The target is a protein from Hyphomicrobiales annotated as signal recognition particle, or possibly one domain of it. Its binding site lies across helices, where methionines and valines sit among polar and charged side chains.

Target sequence: MKGILTAIAVFGFCTAAQASDVKSSQLANRLGSVLASEEACGLTYDQGAIEKFISANVAADDMSFPSMLDVMTNGNRVSLERMSPSQKTAHCTQVRRVAKSYKFVN

The binder is a nanobody of 118 residues, starting as: EVQLVESGGGVVQPGGSLRLSCAASGFTFSTSNTYWYRQAAGIERELIATIISVGMPYYVDSVKGRFTISRDNSENTMYLQMNSLRAEDTGLYYCARMEKPLSAKAYWGQGTLVTVSS

Predicted starting complex, target first:
């Protein structure tokens, strides 16, 4: 255990209080929409690739990210159910490109 | 052009309440994911709450049960009702818009100041 934990308390904040910063919430929003689109867009994601992406992009002690991701994923799933066929086609076209960029699909 | 304008900030005693407003132009809240952030002096902006396009809210643990996010689509305005305010809620409050994940852009208002002091 490092004495740095006591010094962090002296500055009046902890790392966990800042875990929901702009970068983390933006990532949860983007990833949540990509995850929500898997079934709706007829995709099948590599589960290992998802784990690798999160491990590389989310701090290990960010305990708020899983709950943020769950909310974004579920909300986007509901939004997808309301899309017209043409809106869904446009959406899924871009999701495929993003999922490929994330290496979730070939 | 997308614009967001916050209002409703002010000075309030601990335990008090404030209601913040975010008036939008150039987009509608029913088609966008939108957020409230706050920034205390010397800290990065932190997420407080979100309301996604279908109306589903999310709150960070530090405000859950005390803050309520809502919107009025007919007035194209988002709200943050803040109850049981504490000194640590002091800061500049921003509304923000992020499009669905196909957009990399975030749009910010100028912020409205909330000061919780006795």
């Amino acid at each position: 255990m490092k004495g740095i934990l006591t010094a962090i308390a002296v500055f009046g904040f902890c790392t966990a209080a800042q875990a929901s910063d702009v970068k983390s919430s933006q990532l949860a929003n983007r990833l949540g929409s990509v995850l929500a689109s898997e079934e709706a867009c007829g995709l099948t994601y590599d589960q290992g690739a998802i784990e690798k992406f999160i491990s590389a992009n989310v701090a290990a002690d960010d305990m708020s990210f899983p709950s943020m991701l769950d909310v974004m994923t579920n909300g986007n799933r509901v939004s997808l159910e309301r899309m017209s066929p043409s809106q869904k086609t446009a959406h899924c076209t871009q999701v495929r490109r993003v999922a490929k960029s994330y290496k979730f699909v070939n | 052009e997308v614009q967001l304008v916050e209002s409703g900030g002010g000075v309030v005693q601990p335990g008090g309440s404030l209601r913040l407003s975010c008036a939008a132009s150039g987009f509608t809240f029913s088609t966008s994911n939108t957020y409230w952030y706050r920034q205390a002096a010397g800290i990065e902006r932190e997420l407080i709450a979100t309301i996604i396009s279908v109306g589903m809210p999310y709150y960070v643990d530090s405000v859950k049960g005390r803050f309520t996010i809502s919107r009025d689509n007919s007035e194209n305005t988002m709200y943050l009702q803040m109850n049981s305010l504490r000194a640590e809620d002091t800061g500049l409050y921003y509304c923000a818009r992020m499009e669905k994940p196909l957009s990399a852009k975030a749009y910010w208002g100028q912020g409205t100041l909330v000061t919780v002091s006795s």

All structures and binding outcomes here are computed, and none has been measured. Numbering runs sequentially along each chain, without an antibody scheme, and residues are the binder's unless called the target's.

At the start, CDR1 hydrogen-bonds to the target's Asn29, CDR2 lies along the target's stretch from Met68 to Arg82, and CDR3 reaches the target's Gln26, Ser33 and Gln94. The framework adds contacts around the target's Val22 and Ser25. Each mutant is made from the best design so far, the parent, and replaces it only by ranking higher.

Problem: We swap proline 101 to aspartate and leucine 102 to asparagine in CDR3. Is this version a better binder than the parent?

Solution: No, it is predicted to be poorer. Pro101 rests on the target's Ser33 and Leu102 on the target's Gln94. Two small polar replacements may give up useful packing, but the mutant has no reliable pose to inspect.

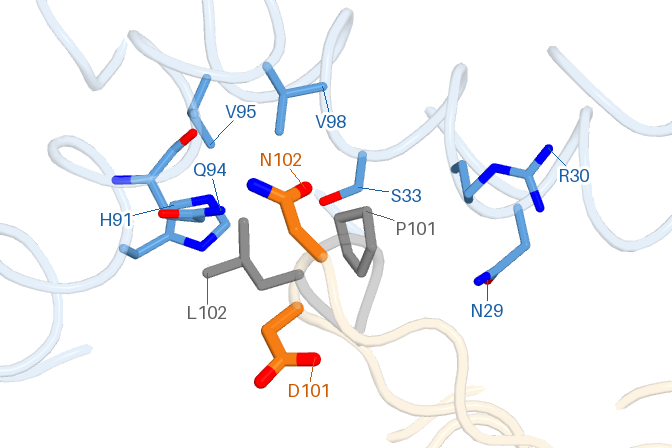
Proline 101 to aspartate and leucine 102 to asparagine are overlaid on the parent's pose near the target's Ser33 and Gln94, with old side chains gray, new ones orange and target residues blue. Each close-up shows one of several predicted models, with close polar atoms joined by dashes; some don't hold up in repeat predictions, and the text doesn't count them.

Problem: Suppose the parent acquires tyrosine 58 to glutamate in CDR2 and leucine 102 to phenylalanine in CDR3. Which way does binding move?

Solution: Downward, by prediction. Tyr58 covers the target's Met68 and Val71, a greasy patch that probably suits a carboxylate badly. The new contacts are uncertain, so this mutant alone cannot separate the swaps.

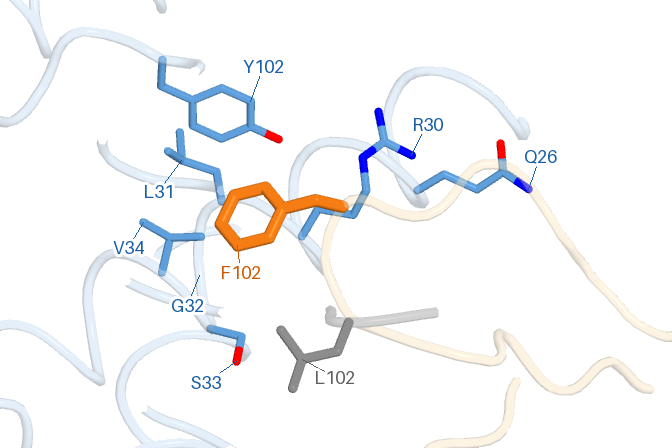
Leucine 102 to phenylalanine is overlaid on the parent's pose near the target's Arg30, Ser33 and Val34.

Problem: Is it favourable to swap methionine 56 to leucine and tyrosine 58 to phenylalanine, both in CDR2?

Solution: No, it is modelled as unfavourable. Met56 only grazes the target's Val71, Gly75 and Val78. Leucine's branching or the missing hydroxyl at 58 could matter, but no dependable pose tells us which.

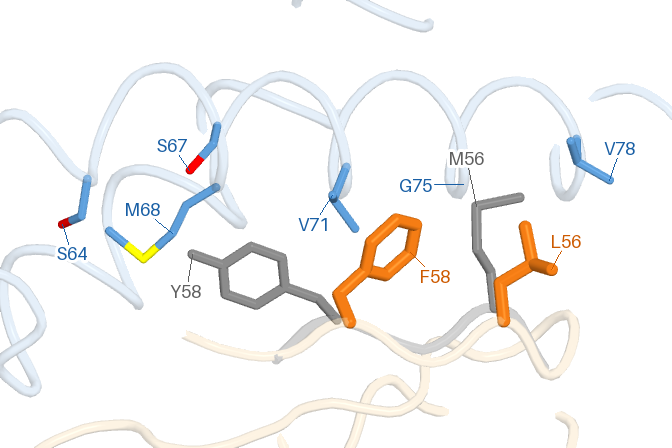
Methionine 56 to leucine and tyrosine 58 to phenylalanine are overlaid near the target's Met68, Val71 and Gly75.

Problem: Consider lysine 100 to asparagine with proline 101 to tyrosine in CDR3. Worth it?

Solution: Probably, yes: a gain in binding is predicted. Lys100 has no steady contact, and Asn100 only brushes the target. Tyr101, however, trades proline's contact with the target's Ser33 for packing against the target's His91, plausibly through its longer reach. The hydrogen bond to the target's Asn29 from Tyr35 gives way to one from the backbone of Glu99. This mutant becomes the parent.

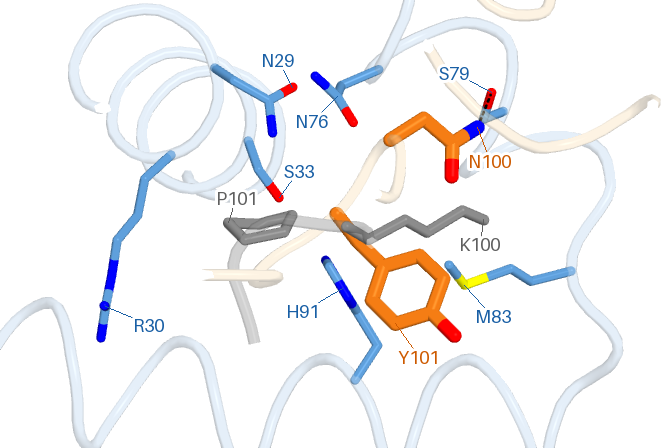
Lysine 100 to asparagine and proline 101 to tyrosine appear beside the target's Asn29, Ser33 and His91.

Problem: Does swapping methionine 56 to lysine in CDR2 make a better binder?

Solution: No, a poorer one is expected. In this parent Met56 lies against the target's Asn74. A charge may be costly where a neutral chain fits, though the mutant cannot be placed with confidence.

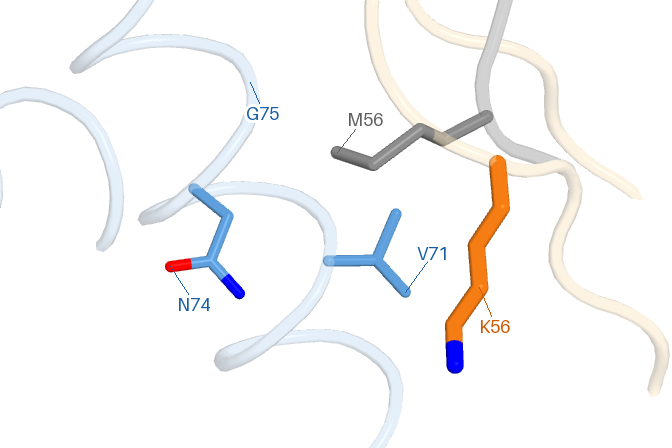
Methionine 56 to lysine is overlaid near the target's Val71, Asn74 and Gly75.

Problem: If we swap isoleucine 52 to glutamate in CDR2, where does binding go?

Solution: Steeply downward, in the prediction. Ile52 sits on the target's Val71, Met72 and Gly75. No convincing pose emerges for glutamate, which would presumably have to shed water with no opposite charge to repay it.

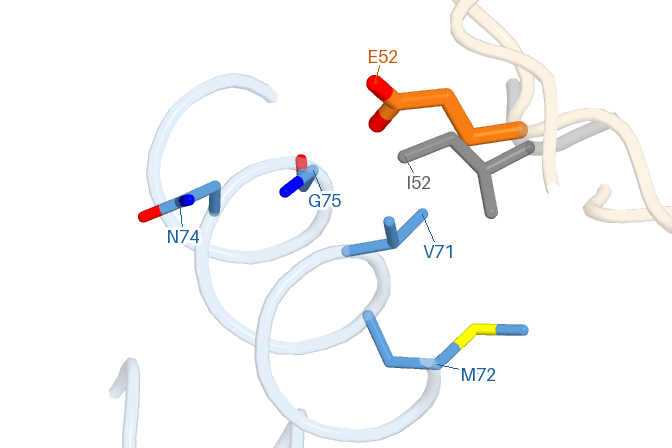
Isoleucine 52 to glutamate is overlaid near the target's Val71, Met72 and Gly75.

Problem: Is asparagine 33 to phenylalanine in CDR1, with tyrosine 58 to arginine in CDR2, a favourable change?

Solution: No, it is predicted to be strongly unfavourable. Asn33 hydrogen-bonds to the target's Asn29, which phenylalanine's side chain cannot do. Tyr58 bonds to the backbone of the target's Ser64 and lies against the target's Ser67 and Met68. Either loss could hurt, and the new arrangement is unresolved.

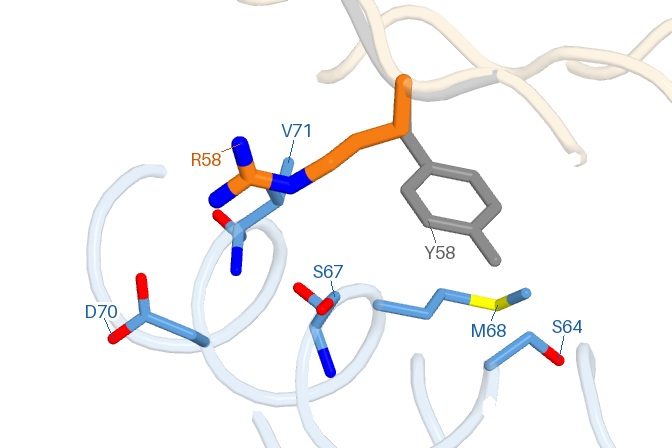
Tyrosine 58 to arginine is overlaid near the target's Ser64, Ser67 and Met68.

Problem: How about methionine 56 to phenylalanine in CDR2 and leucine 102 to phenylalanine in CDR3? Worth making?

Solution: Not for binding; no change is expected, and the parent stays. Phe56 keeps the target's Asn74 and adds its Gly75, while Phe102 keeps the target's Gln94 and Val98 but loses its Val95. Both places seem to accept a ring, which points to Glu58 as the trouble in the earlier Phe102 mutant.

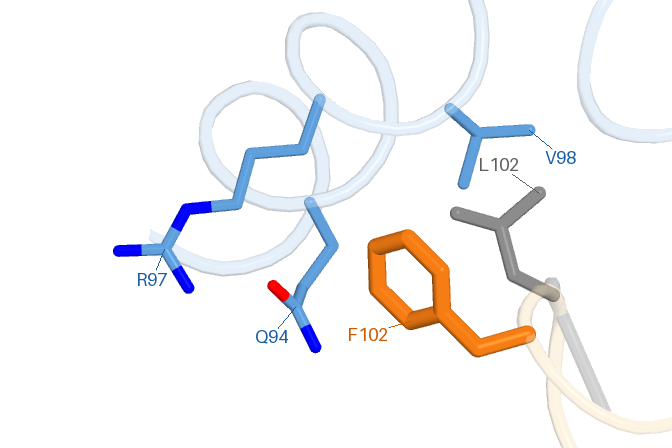
Leucine 102 to phenylalanine appears beside the target's Gln94, Arg97 and Val98.

Problem: Is the version with serine 103 to threonine in CDR3 better than the parent?

Solution: No, they are computed to be on par. Neither side chain holds steadily onto the target, so the extra methyl probably has little to act on. Nearby, Tyr101 takes over the target's Gln94 from Leu102.

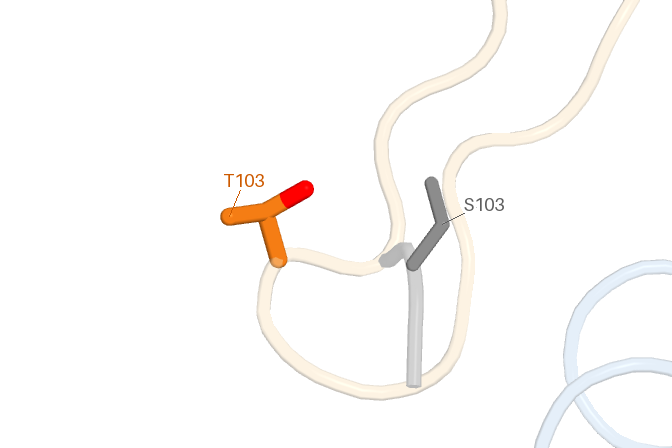
Serine 103 to threonine is shown with no target residue close enough to draw.

Problem: Imagine tyrosine 58 to methionine in CDR2, on its own. In which direction does binding move?

Solution: Far downward, as modelled, with no trustworthy pose. Methionine offers neither the hydroxyl for the target's Ser64 backbone nor a flat ring for its Ser67 and Met68. Being hydrophobic is apparently not enough here.

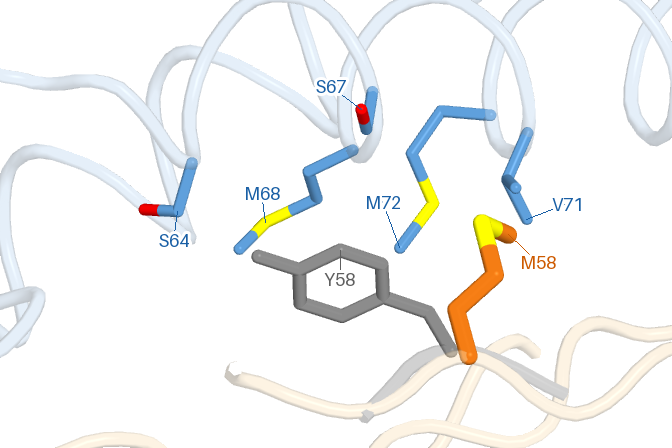
Tyrosine 58 to methionine is overlaid near the target's Ser64, Ser67 and Met68.

Problem: Is tyrosine 58 to histidine a favourable swap at that same position?

Solution: No, the prediction is unfavourable. His58 still meets the target's Met68, but loses the target's Ser67 and the bond to its Ser64, perhaps because the smaller ring falls short. Framework Trp108 also leaves the target's Val22.

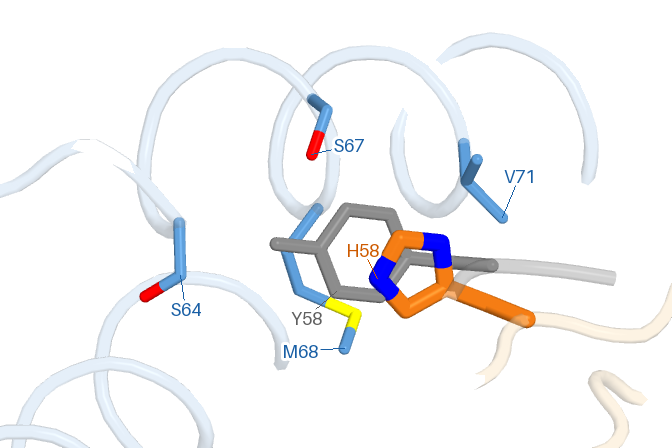
Tyrosine 58 to histidine appears beside the target's Ser64, Ser67 and Met68.

Problem: Take valine 54 to isoleucine in CDR2 and tyrosine 101 to glutamate in CDR3. Are they worth having?

Solution: Not for binding, which is expected to hold level. Ile54 extends valine's contact with the target's Val78 to its Gly75 and Ser79. Glu101 gives up the target's His91 and makes a backbone hydrogen bond to its Asn29. A gain and a loss may be cancelling, and neither swap is kept.

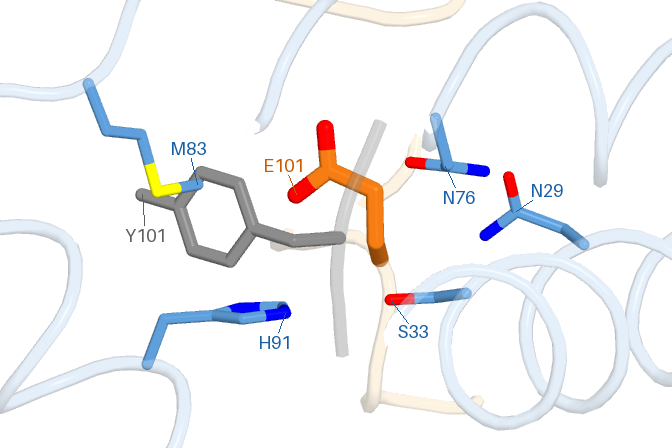
Tyrosine 101 to glutamate appears beside the target's Asn29, Ser33 and His91.

Problem: With leucine 102 to tryptophan in CDR3, do we have a better binder?

Solution: No, the two are predicted to be about equal. Leu102 touches the target's Gln94, Val95 and Val98, whereas tryptophan keeps only the first. The bulk seems tolerated without being useful.

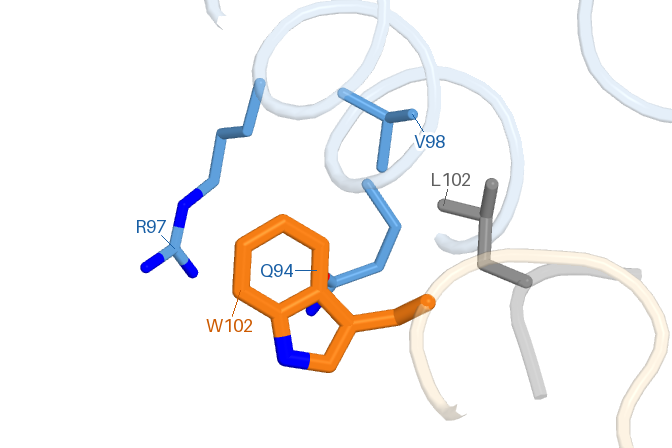
Leucine 102 to tryptophan appears beside the target's Gln94, Arg97 and Val98.

Problem: Suppose we swap asparagine 100 to lysine in CDR3. Which way does binding go?

Solution: Upward, by prediction. Both residues only skim the target's Asn29, Ser33 and Asn76, so their contacts do not explain it. Elsewhere Tyr35 regains its bond to the target's Asn29 and Val54 meets the target's Arg82, while Leu102 leaves the target's Gln94. This new parent differs from the start only by Tyr101, so the earlier gain can be credited to that tyrosine.

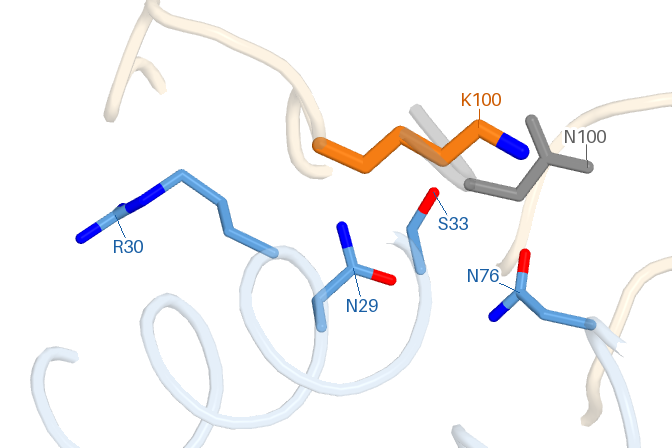
Asparagine 100 to lysine appears beside the target's Asn29, Arg30, Ser33 and Asn76.

Problem: Is it favourable to combine isoleucine 52 to threonine in CDR2 with alanine 104 to glutamate in CDR3?

Solution: Yes, it is modelled as strongly favourable. Thr52 keeps isoleucine's contacts with the target's Val71, Met72 and Gly75, perhaps because it is similarly branched and uncharged. Glu104 keeps alanine's backbone bond to the target's Gln26 and adds a salt bridge to the target's Arg30. That charge pair is a plausible cause, but neither swap is tested alone. Both are carried forward.

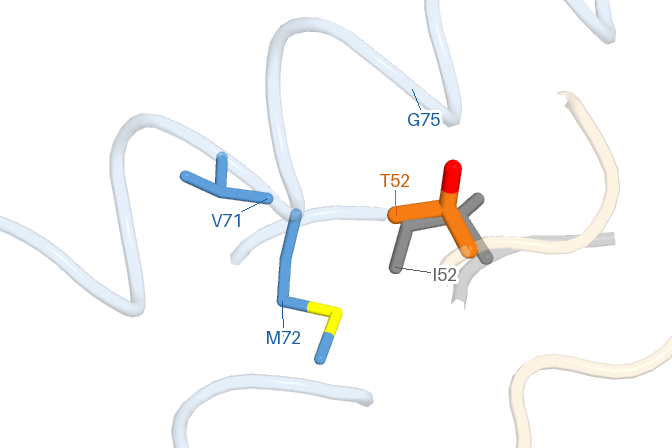
Isoleucine 52 to threonine appears beside the target's Val71, Met72 and Gly75.

Problem: What about asparagine 33 to threonine in CDR1? Worth it?

Solution: Not for binding; the prediction is essentially unchanged, so Asn33 stays. Thr33 still touches the target's Met72, but both it and Tyr35 lack the parent's hydrogen bonds to the target's Asn29. Such bonds may add little beyond what water offers.

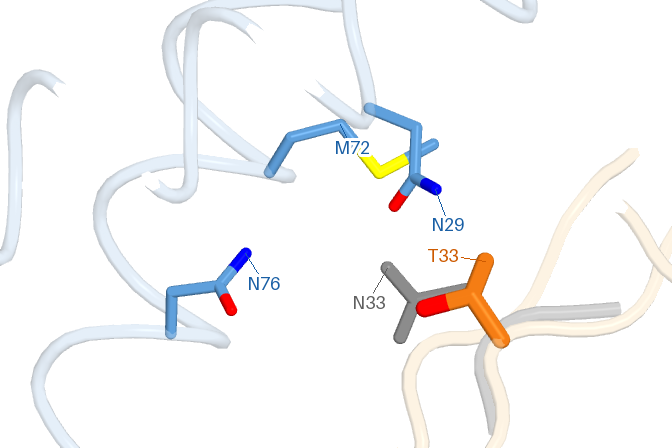
Asparagine 33 to threonine appears beside the target's Asn29, Met72 and Asn76.

Problem: Is the mutant with tyrosine 101 to histidine and serine 103 to glycine, both in CDR3, better than the parent?

Solution: No, it is predicted to bind less well. His101 keeps the target's Arg30 and Gln94 and bonds to its Ser33, but loses both packing and a hydrogen bond with its His91. Leu102 also leaves the target's Arg97. Gly103, like serine, hardly reaches the target's Arg30, yet may loosen the loop, so either swap could contribute.

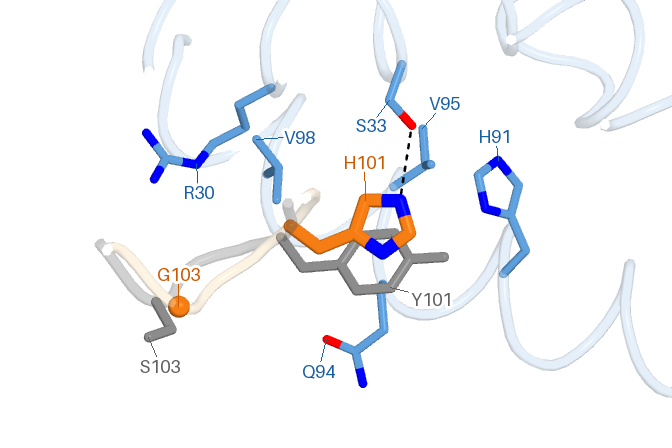
Tyrosine 101 to histidine and serine 103 to glycine appear beside the target's Arg30, Ser33, His91 and Gln94.

Problem: If the parent acquires serine 53 to methionine in CDR2 and serine 103 to threonine in CDR3, where does binding move?

Solution: Downward, as computed. Met53 settles against the target's Ser79, which serine only grazes, and Thr103 loses a faint contact with the target's Arg30. These contacts do not explain the drop. Thr103 is neutral in an earlier parent, so suspicion falls tentatively on methionine's bulk.

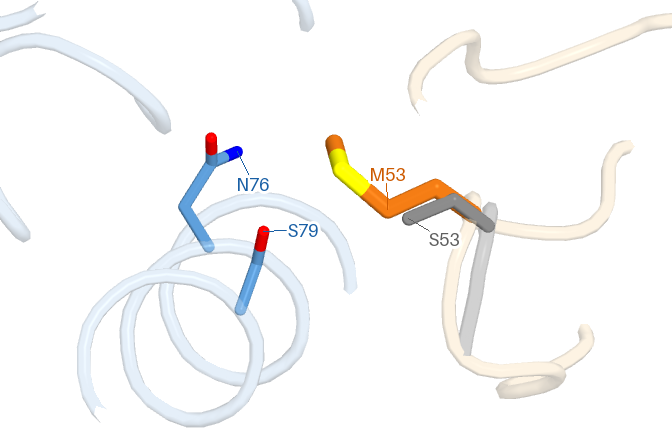
Serine 53 to methionine appears beside the target's Asn76 and Ser79.

The best design overall carries isoleucine 52 to threonine, proline 101 to tyrosine and alanine 104 to glutamate. It is predicted to bind far better than the start, with a confidently modelled interface.

Its sequence: EVQLVESGGGVVQPGGSLRLSCAASGFTFSTSNTYWYRQAAGIERELIATITSVGMPYYVDSVKGRFTISRDNSENTMYLQMNSLRAEDTGLYYCARMEKYLSEKAYWGQGTLVTVSS

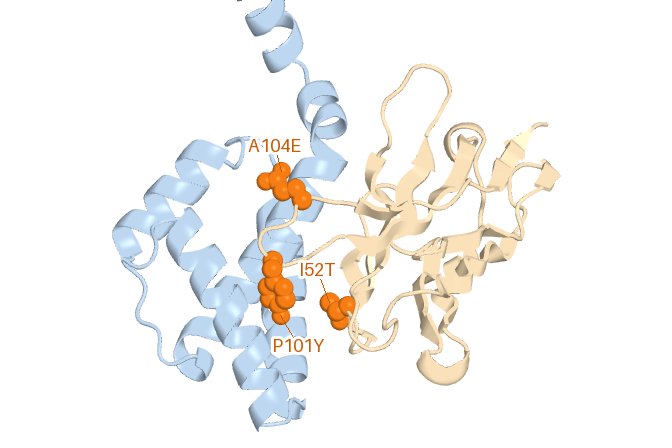
The whole final complex shows the target in pale blue and the binder in pale orange, with side chains that differ from the start as orange spheres.

What, then, does this target want? In CDR3, the predictions favour tyrosine at 101 against the target's His91, lysine over asparagine at 100, and a hydrophobic residue at 102. They also favour glutamate at 104 facing the target's Arg30, together with threonine at 52. Along the target's Met68, Val71 and Met72, they favour uncharged CDR2 side chains, above all Tyr58. Asn33, Tyr35 and Met98, with framework Tyr37, Leu47 and Trp108, complete the interface along the target's helix from Asp21 to Asn29, although most of these go untested.

The predictions argue against glutamate at 52, lysine at 56 and every tried replacement of Tyr58. With less certainty, because the swaps come in pairs, they also discourage bulk at 33 or 53 and small polar residues at 101 and 102 together.